Client: The site on this putative acetyltransferase from Dielma fastidiosa mixes oily side chains with polar and charged groups. How does a binder cover the first kind while satisfying the second?

The target is: METKRLILRKFAQRDLFDFFEYASQSDVGINAGWKPHVKISESFEILKNFIASDEILGIEEKASHKLIGSVGLHLDERFRRGIASRELGYVLNHDYWGHGYMSEAVSAVLYVGFVNMHLEIITCGHYPKNDRSRKVIEKNGFKYEGLIRHHSRLYTGEIMDLCQYSITREEYIQKK

The starting minibinder, 79 residues long, is: GPEAFLEALENAGDDNDFWNESREIEIEAVREIIEENDDEEEIRDLIFERLVVLYDKMSGRGEDPQILPKLVAILFADN

Predicted starting complex, target first:
């Protein structure tokens, strides 16, 4: 799937070093709740899972052919019964922040979720101080649902709340 | 052939003396192995796995593993 500047595609083995580059950045994985990779073998094992997954796509920049991030729609079955629902998650290489790439990728993935996958609702959350992610979420029409207290513990030991959002299919269709 | 190249990669990853004896995994040798072997997904996967192990060993010793991304690029050229 293509946007103006991006190709959203399955991961491939050739993505290893581009993936390791952003997976090793100290400020990328922590905002998504995971530890920065130190060894490329850590990225290799995760990349094998991504290649096999139907929930996550790689974000390739057309101009450079570089893999610069990931975006996914993950199963979210805990709070909804009989509703087709997925949780949006994403990360972007730090060097590519500030250019609207993540909003562009998220917009395309919302189309996949609501139109191709027939989802009825998509959720997304961010840690309270992550203003960059908040702006991406709000720009794409998500509505705030609330703060989930003590949502997760980071690898640093810090306990994090989560600001939770969602967008319904009806809201997505009307915004078009 | 592929057996000799795979053995060289195993030796590169087995002990510290590899870096003193040979550090020249020839880019040409990787290209020749790929070009000479039909349906070589299994061989490509084995080479790739060994390059991952070698990368971590070189990095763990504080060495610059710059040659390894180049070899991986050749390994998956035109895929």
């Amino acid at each position: 799937m293509e946007t103006k500047r991006l190709i959203l595609r399955k991961f491939a083995q050739r993505d290893l070093f581009d993936f390791f580059e952003y997976a090793s950045q100290s400020d990328v994985g922590i905002n998504a709740g995971w530890k920065p990779h130190v060894k490329i073998s850590e990225s290799f094992e995760i990349l094998k899972n991504f290649i096999a997954s139907d929930e996550i796509l790689g974000i390739e920049e057309k101009a450079s052919h570089k893999l610069i991030g990931s975006v996914g729609l993950h199963l979210d079955e805990r709070f909804r019964r009989g509703i087709a629902s997925r949780e949006l998650g994403y990360v972007l290489n730090h060097d590519y922040w500030g250019h609207g790439y993540m909003s562009e990728a998220v917009s395309a993935v919302l189309y996949v979720g609501f139109v191709n996958m027939h989802l009825e609702i998509i959720t997304c959350g961010h840690y309270p101080k992550n203003d960059r992610s908040r702006k991406v979420i709000e720009k794409n029409g998500f509505k705030y649902e609330g703060l989930i207290r003590h949502h997760s513990r980071l690898y640093t030991g810090e306990i994090m709340d989560l600001c939770q959002y969602s967008i319904t299919r009806e809201e997505y269709i009307q915004k078009k | 052939g592929p057996e000799a190249f795979l053995e060289a990669l195993e030796n590169a990853g087995d002990d510290n003396d590899f870096w003193n004896e040979s550090r020249e995994i020839e880019i040409e040798a990787v290209r020749e192995i790929i070009e000479e072997n039909d349906d070589e997904e299994e061989i490509r996967d084995l080479i790739f796995e060994r390059l991952v192990v070698l990368y971590d060993k070189m990095s763990g010793r504080g060495e610059d593993p710059q040659i390894l991304p180049k070899l991986v690029a050749i390994l998956f050229a035109d895929n």

Consultant: Every structure and outcome here comes from computation, not from measurement. At the start, the binder's third helix sets F48, E49, V52 and Y55 against a surface that includes target L16, F17, I40 and F44. Binder D45 hydrogen-bonds to target Q13, and binder D56 to target I40 and S41. From the fourth helix, P69 and V72 meet target F17, while F76 rests on target Q13 and R14.

Client: Each swap is made in the binder, on the best design so far. Does the V52F/L68F mutant bind less well than the start?

Consultant: Yes, it is predicted to bind less well. Binder V52 sits against target S41 and F44, while L68, in the fourth helix, only grazes target F17. The mutant has no reliable placement on the target. Crowding by the larger rings is plausible, but neither swap can be blamed alone.

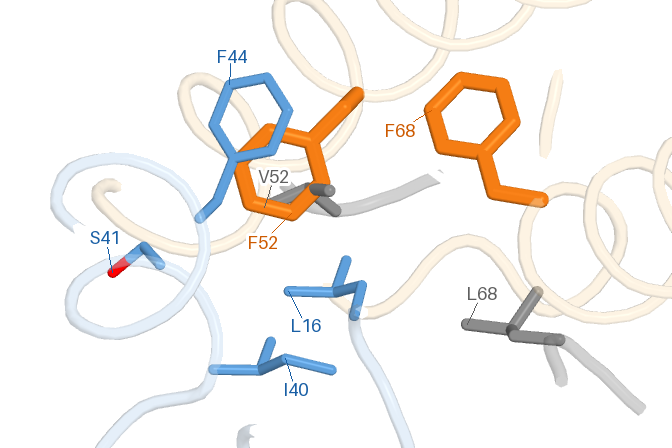
V52F/L68F is shown with old side chains in gray, new ones in orange, and target L16, I40, S41 and F44 in blue. Dashes in these pictures mark polar contacts in a single prediction; the text goes by what most predictions agree on, which may be fewer bonds.

Client: How would you categorise D56I: enhancing, reducing or neutral for affinity?

Consultant: Affinity-reducing, in the prediction. Binder D56 touches target K39 and hydrogen-bonds to S41 and to the backbone of I40 and S41. Isoleucine's side chain cannot make such bonds, which may be why no dependable bound arrangement emerges.

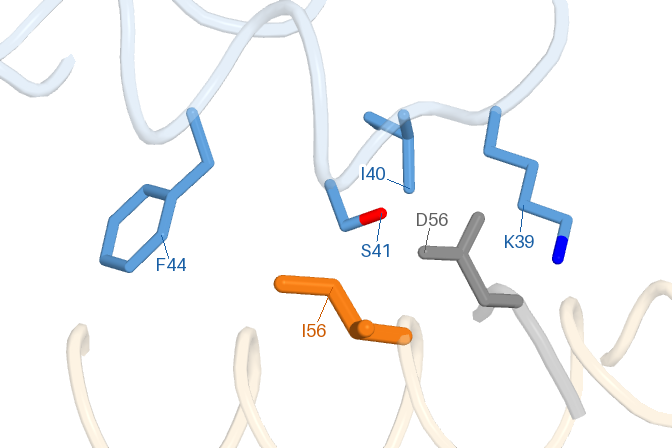
D56I is shown beside target K39, I40, S41 and F44.

Client: How should D56W rank against the start?

Consultant: Far below it in predicted binding. Tryptophan replaces the small carboxylate next to target I40 and S41 with a bulky ring system. Lost hydrogen bonds and crowding are likely causes, though the mutant's position is too uncertain to tell.

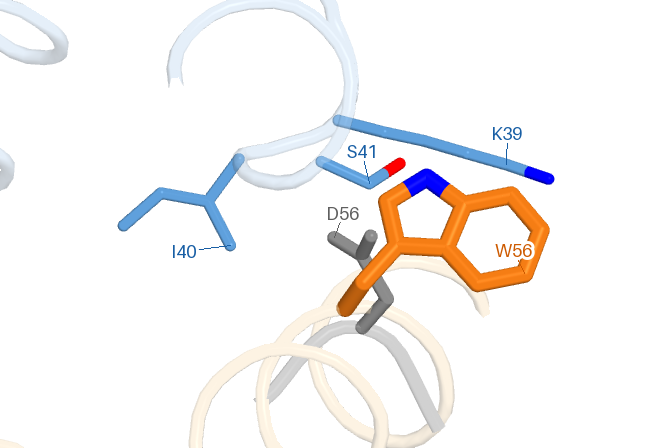
D56W is laid onto the earlier design's pose, near target K39, I40 and S41.

Client: Does D56M bind less well than the start?

Consultant: Yes, its computed binding is weaker, again without a trustworthy placement. Methionine is flexible and unbranched, so its result suggests that fitting beside target I40 and S41 takes aspartate's polar chemistry as well as a suitable shape. The start remains the best design so far.

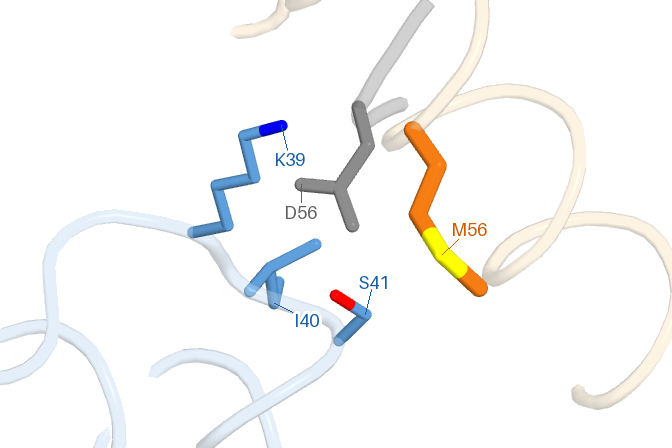
D56M appears with target K39, I40 and S41.

Client: Which category does F48L/G60E fall into?

Consultant: Strongly affinity-enhancing, as modelled, and both swaps carry forward. In the third helix, L48 keeps phenylalanine's contacts with target Q13, L16 and F44. E60 forms a salt bridge with target K39, where glycine had no lasting contact. Binder V52 also gains contact with target I40, while D45 loses its hydrogen bond to target Q13. Charge pairing and a better-fitting leucine could each help, but their shares cannot be separated.

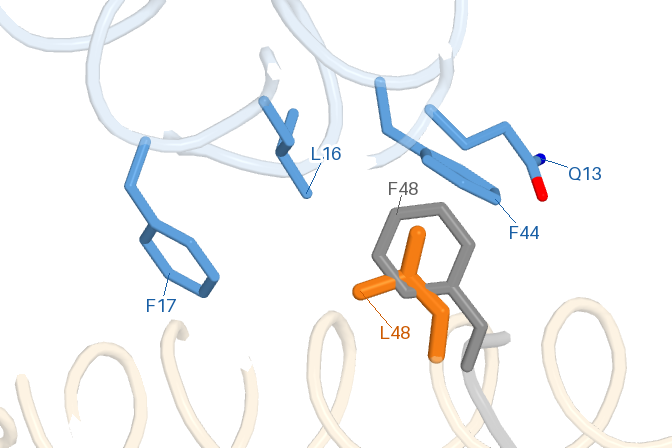
F48L is shown among target Q13, L16, F17 and F44.

Client: Where does G62E rank against the best design so far?

Consultant: About level in predicted binding, so it is not kept. Neither glycine nor glutamate at this loop position holds a contact with the target. An added charge presumably does little without a partner.

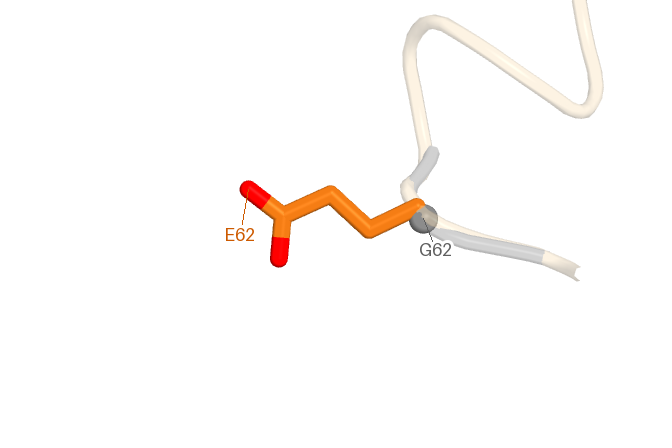
G62E is shown with no target residue close enough to draw.

Client: Does D45S bind less well than the best design so far?

Consultant: No, it is predicted to bind better, and it carries forward. In the F48L/G60E design, D45 in the third helix merely touches target Q13, whereas serine hydrogen-bonds to it. The short, neutral hydroxyl side chain may meet the glutamine more comfortably.

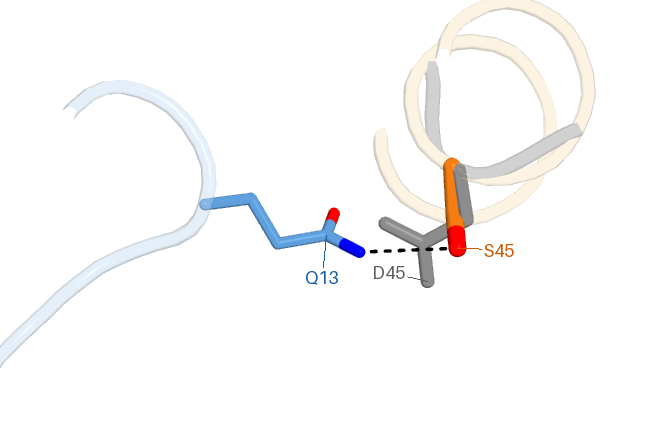
D45S is shown next to target Q13.

Client: How would you classify D56Q?

Consultant: As sharply reducing predicted affinity. Glutamine touches target I40 but loses aspartate's hydrogen bonds and its contact with target K39. Elsewhere, binder S45 loses its bond to target Q13, V52 its contact with target I40, and E60 its salt bridge. Polarity alone seems insufficient: the short, charged aspartate may set the position of the whole helix.

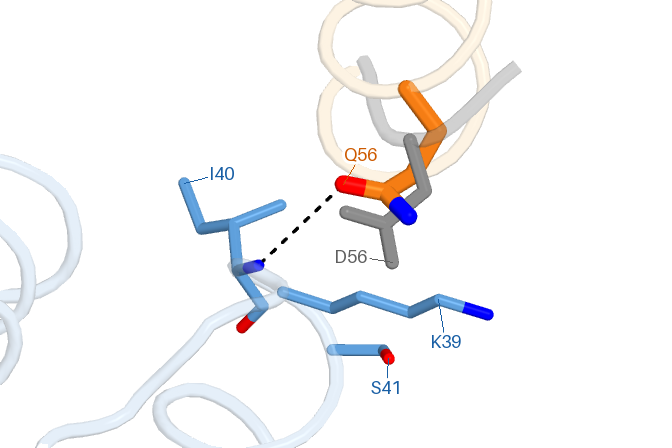
D56Q appears beside target K39, I40 and S41.

Client: How should L48F/V52K be ranked?

Consultant: Far below the best design so far in computed binding. Binder L48 and V52 together cover target L16, I40 and F44, and the mutant has no credible docked position. Burying a lysine charge there is probably costly, but phenylalanine returns at the same time, so the cause is not isolated.

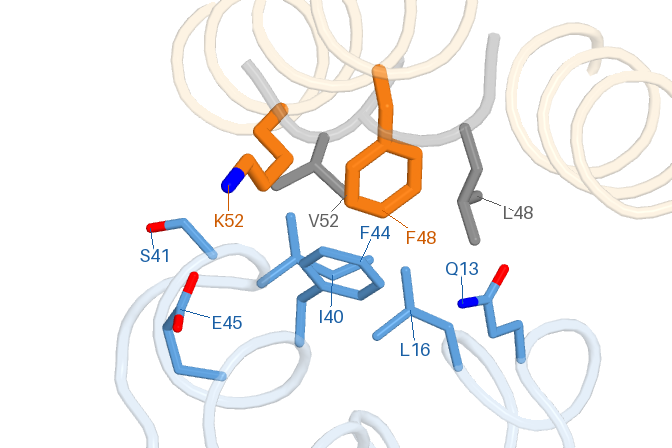
L48F/V52K is shown with target Q13, L16, I40, S41, F44 and E45.

Client: Does F76N weaken binding?

Consultant: Yes, according to the prediction. Binder F76 lies against target Q13 and R14, while asparagine reaches only R14. A broad ring probably covers the hydrocarbon stretches of these polar side chains better than a small amide can.

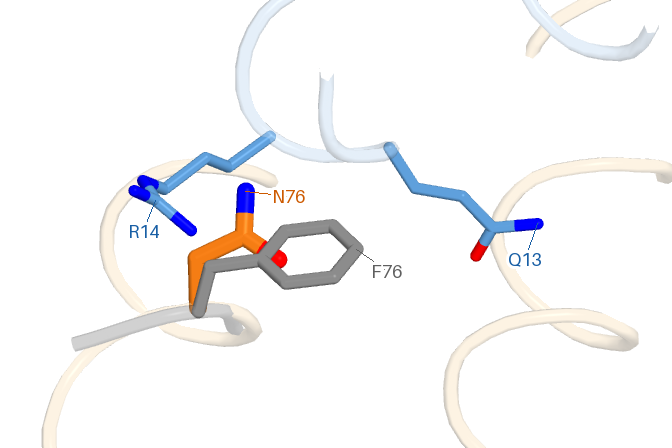
F76N is shown beside target Q13 and R14.

Client: Is L48Q enhancing, reducing or neutral?

Consultant: It is expected to reduce affinity. Glutamine still touches target L16 and F44 and adds a hydrogen bond to the backbone of target Q13, but binder S45 loses its own bond to that residue. The exchange apparently does not repay putting a polar amide among oily neighbours.

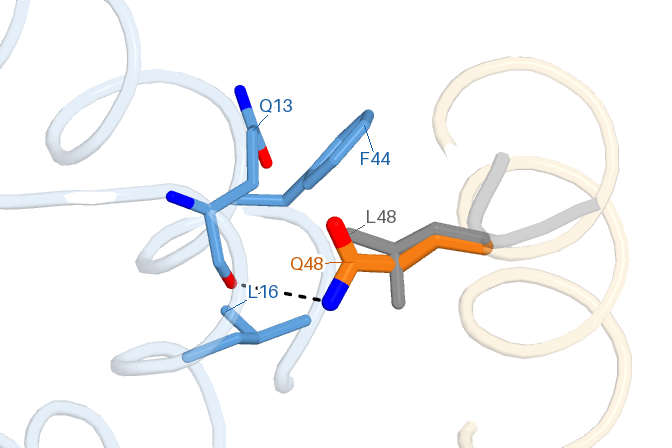
L48Q appears among target Q13, L16 and F44.

Client: Where would you place D56P?

Consultant: Far below the best design so far for predicted binding, with no reliable bound arrangement. Proline removes the carboxylate that bonds to target I40 and S41. It also lacks a backbone amide hydrogen, so it may distort the third helix.

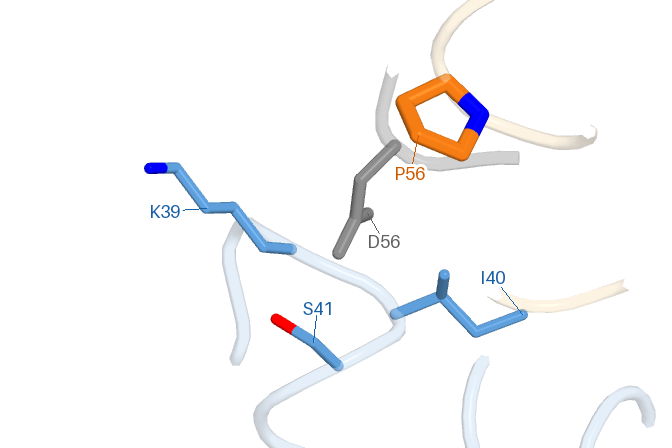
D56P is shown near target K39, I40 and S41.

Client: Does Y55F/P69Y bind less well than the best design so far?

Consultant: Yes, far less well, as modelled. Yet binder position 55 touches target F17, F20 and I40 both before and after, and position 69 still meets target F17. The contacts do not explain the drop, and the loss of a hydroxyl at one position cannot be separated from the added bulk at the other.

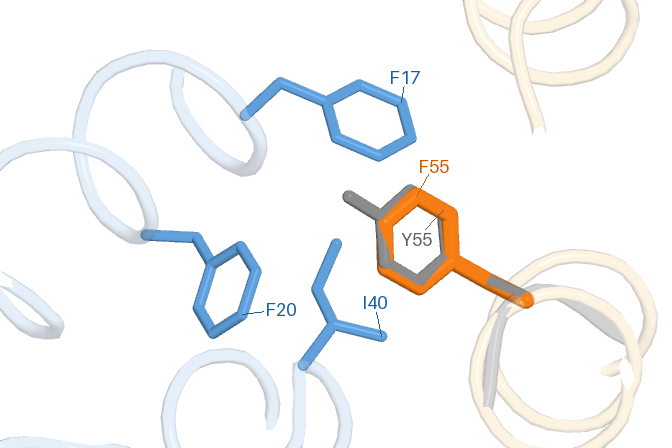
Y55F is shown against target F17, F20 and I40.

Client: How would you categorise F76E?

Consultant: Affinity-reducing, by prediction. Glutamate touches target R14 but shows no salt bridge with it, and the ring's contact with target Q13 disappears. Binder L48 also loses target L16. Together with F76N, this suggests that surface coverage matters more here than polarity or an opposite charge.

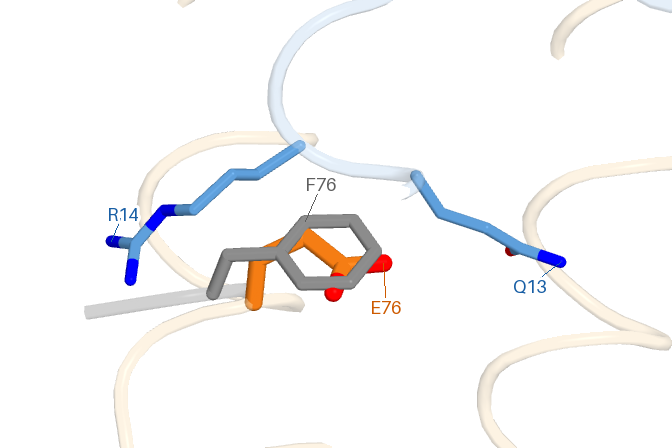
F76E appears next to target Q13 and R14.

Client: How should V72G rank against the best design so far?

Consultant: Above it in predicted binding, so the swap is kept. Valine in the fourth helix rests on target F17, whereas glycine hardly reaches it, and binder L48 now gains contact with that ring. Removing the side chain may let F17 settle closer to the third helix.

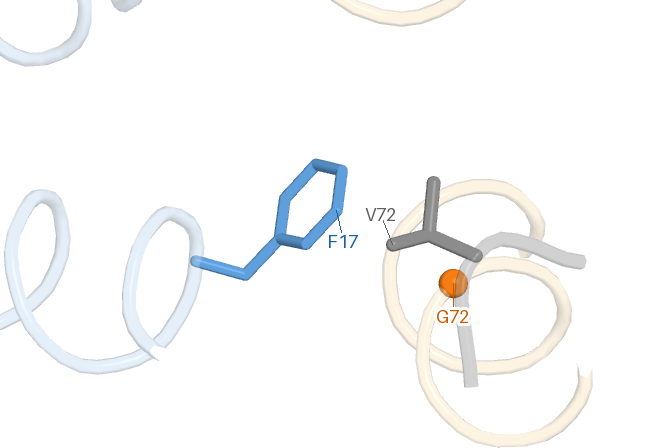
V72G is shown beside target F17.

Client: Does V52Y bind less well than that design?

Consultant: Yes, its expected binding is far weaker. Valine fits against target S41 and F44, while the tyrosine mutant cannot be placed with confidence. The space is probably too tight for an aromatic ring, which also agrees with V52F/L68F.

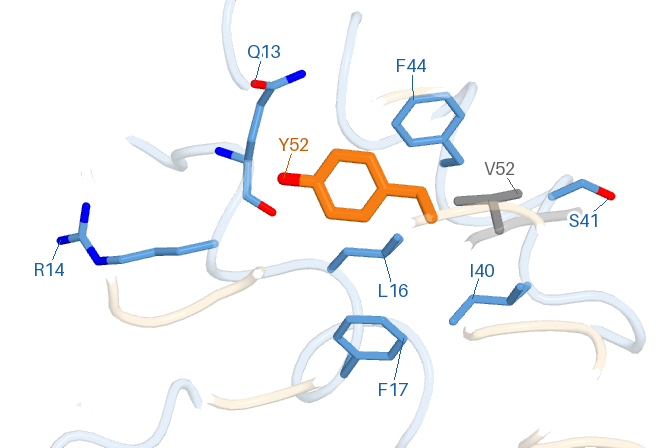
V52Y is laid onto the earlier design's pose, with target residues including L16, I40, S41 and F44.

Client: Which design is best overall?

Consultant: The one carrying D45S/F48L/G60E/V72G. It is predicted to bind far better than the start, and its interface is modelled with confidence.

Its sequence is: GPEAFLEALENAGDDNDFWNESREIEIEAVREIIEENDDEEEIRSLILERLVVLYDKMSERGEDPQILPKLGAILFADN

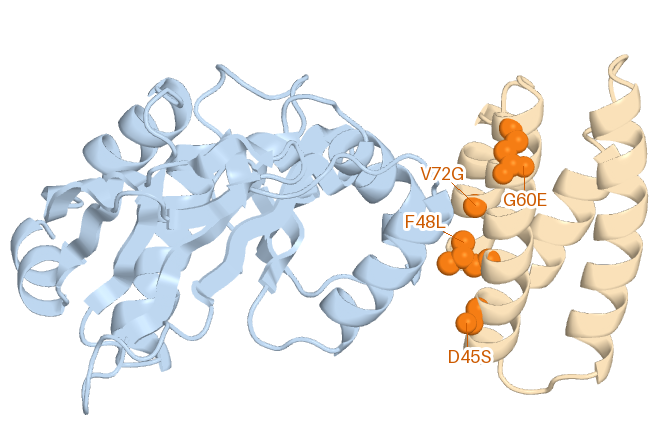
The whole final complex shows the target in pale blue and the binder in pale orange, with side chains that differ from the start as orange spheres.

Client: So what does this target want from a binder?

Consultant: The predictions favor a helix with a nonpolar middle and polar anchors on either side. Binder L48 and V52 supply modest aliphatic side chains for target L16, F17 and F44, with E49 also against F44. Binder Y55 covers target F17, F20 and I40, and L51 and P69 help surround F17.

On one side, the predictions favor serine at binder position 45 for target Q13. On the other, they favor aspartate at 56 for target I40 and S41, ahead of every replacement tried. Glutamate at 60 pairs with target K39, though its benefit is seen only together with L48. In the fourth helix, glycine is preferred to valine at 72, and an aromatic ring at 76 suits target Q13 and R14.

They weigh against replacing binder D56, putting polar groups at 48 or 76, and combining Y55F with P69Y. At 52, avoid a large ring and probably a positive charge too.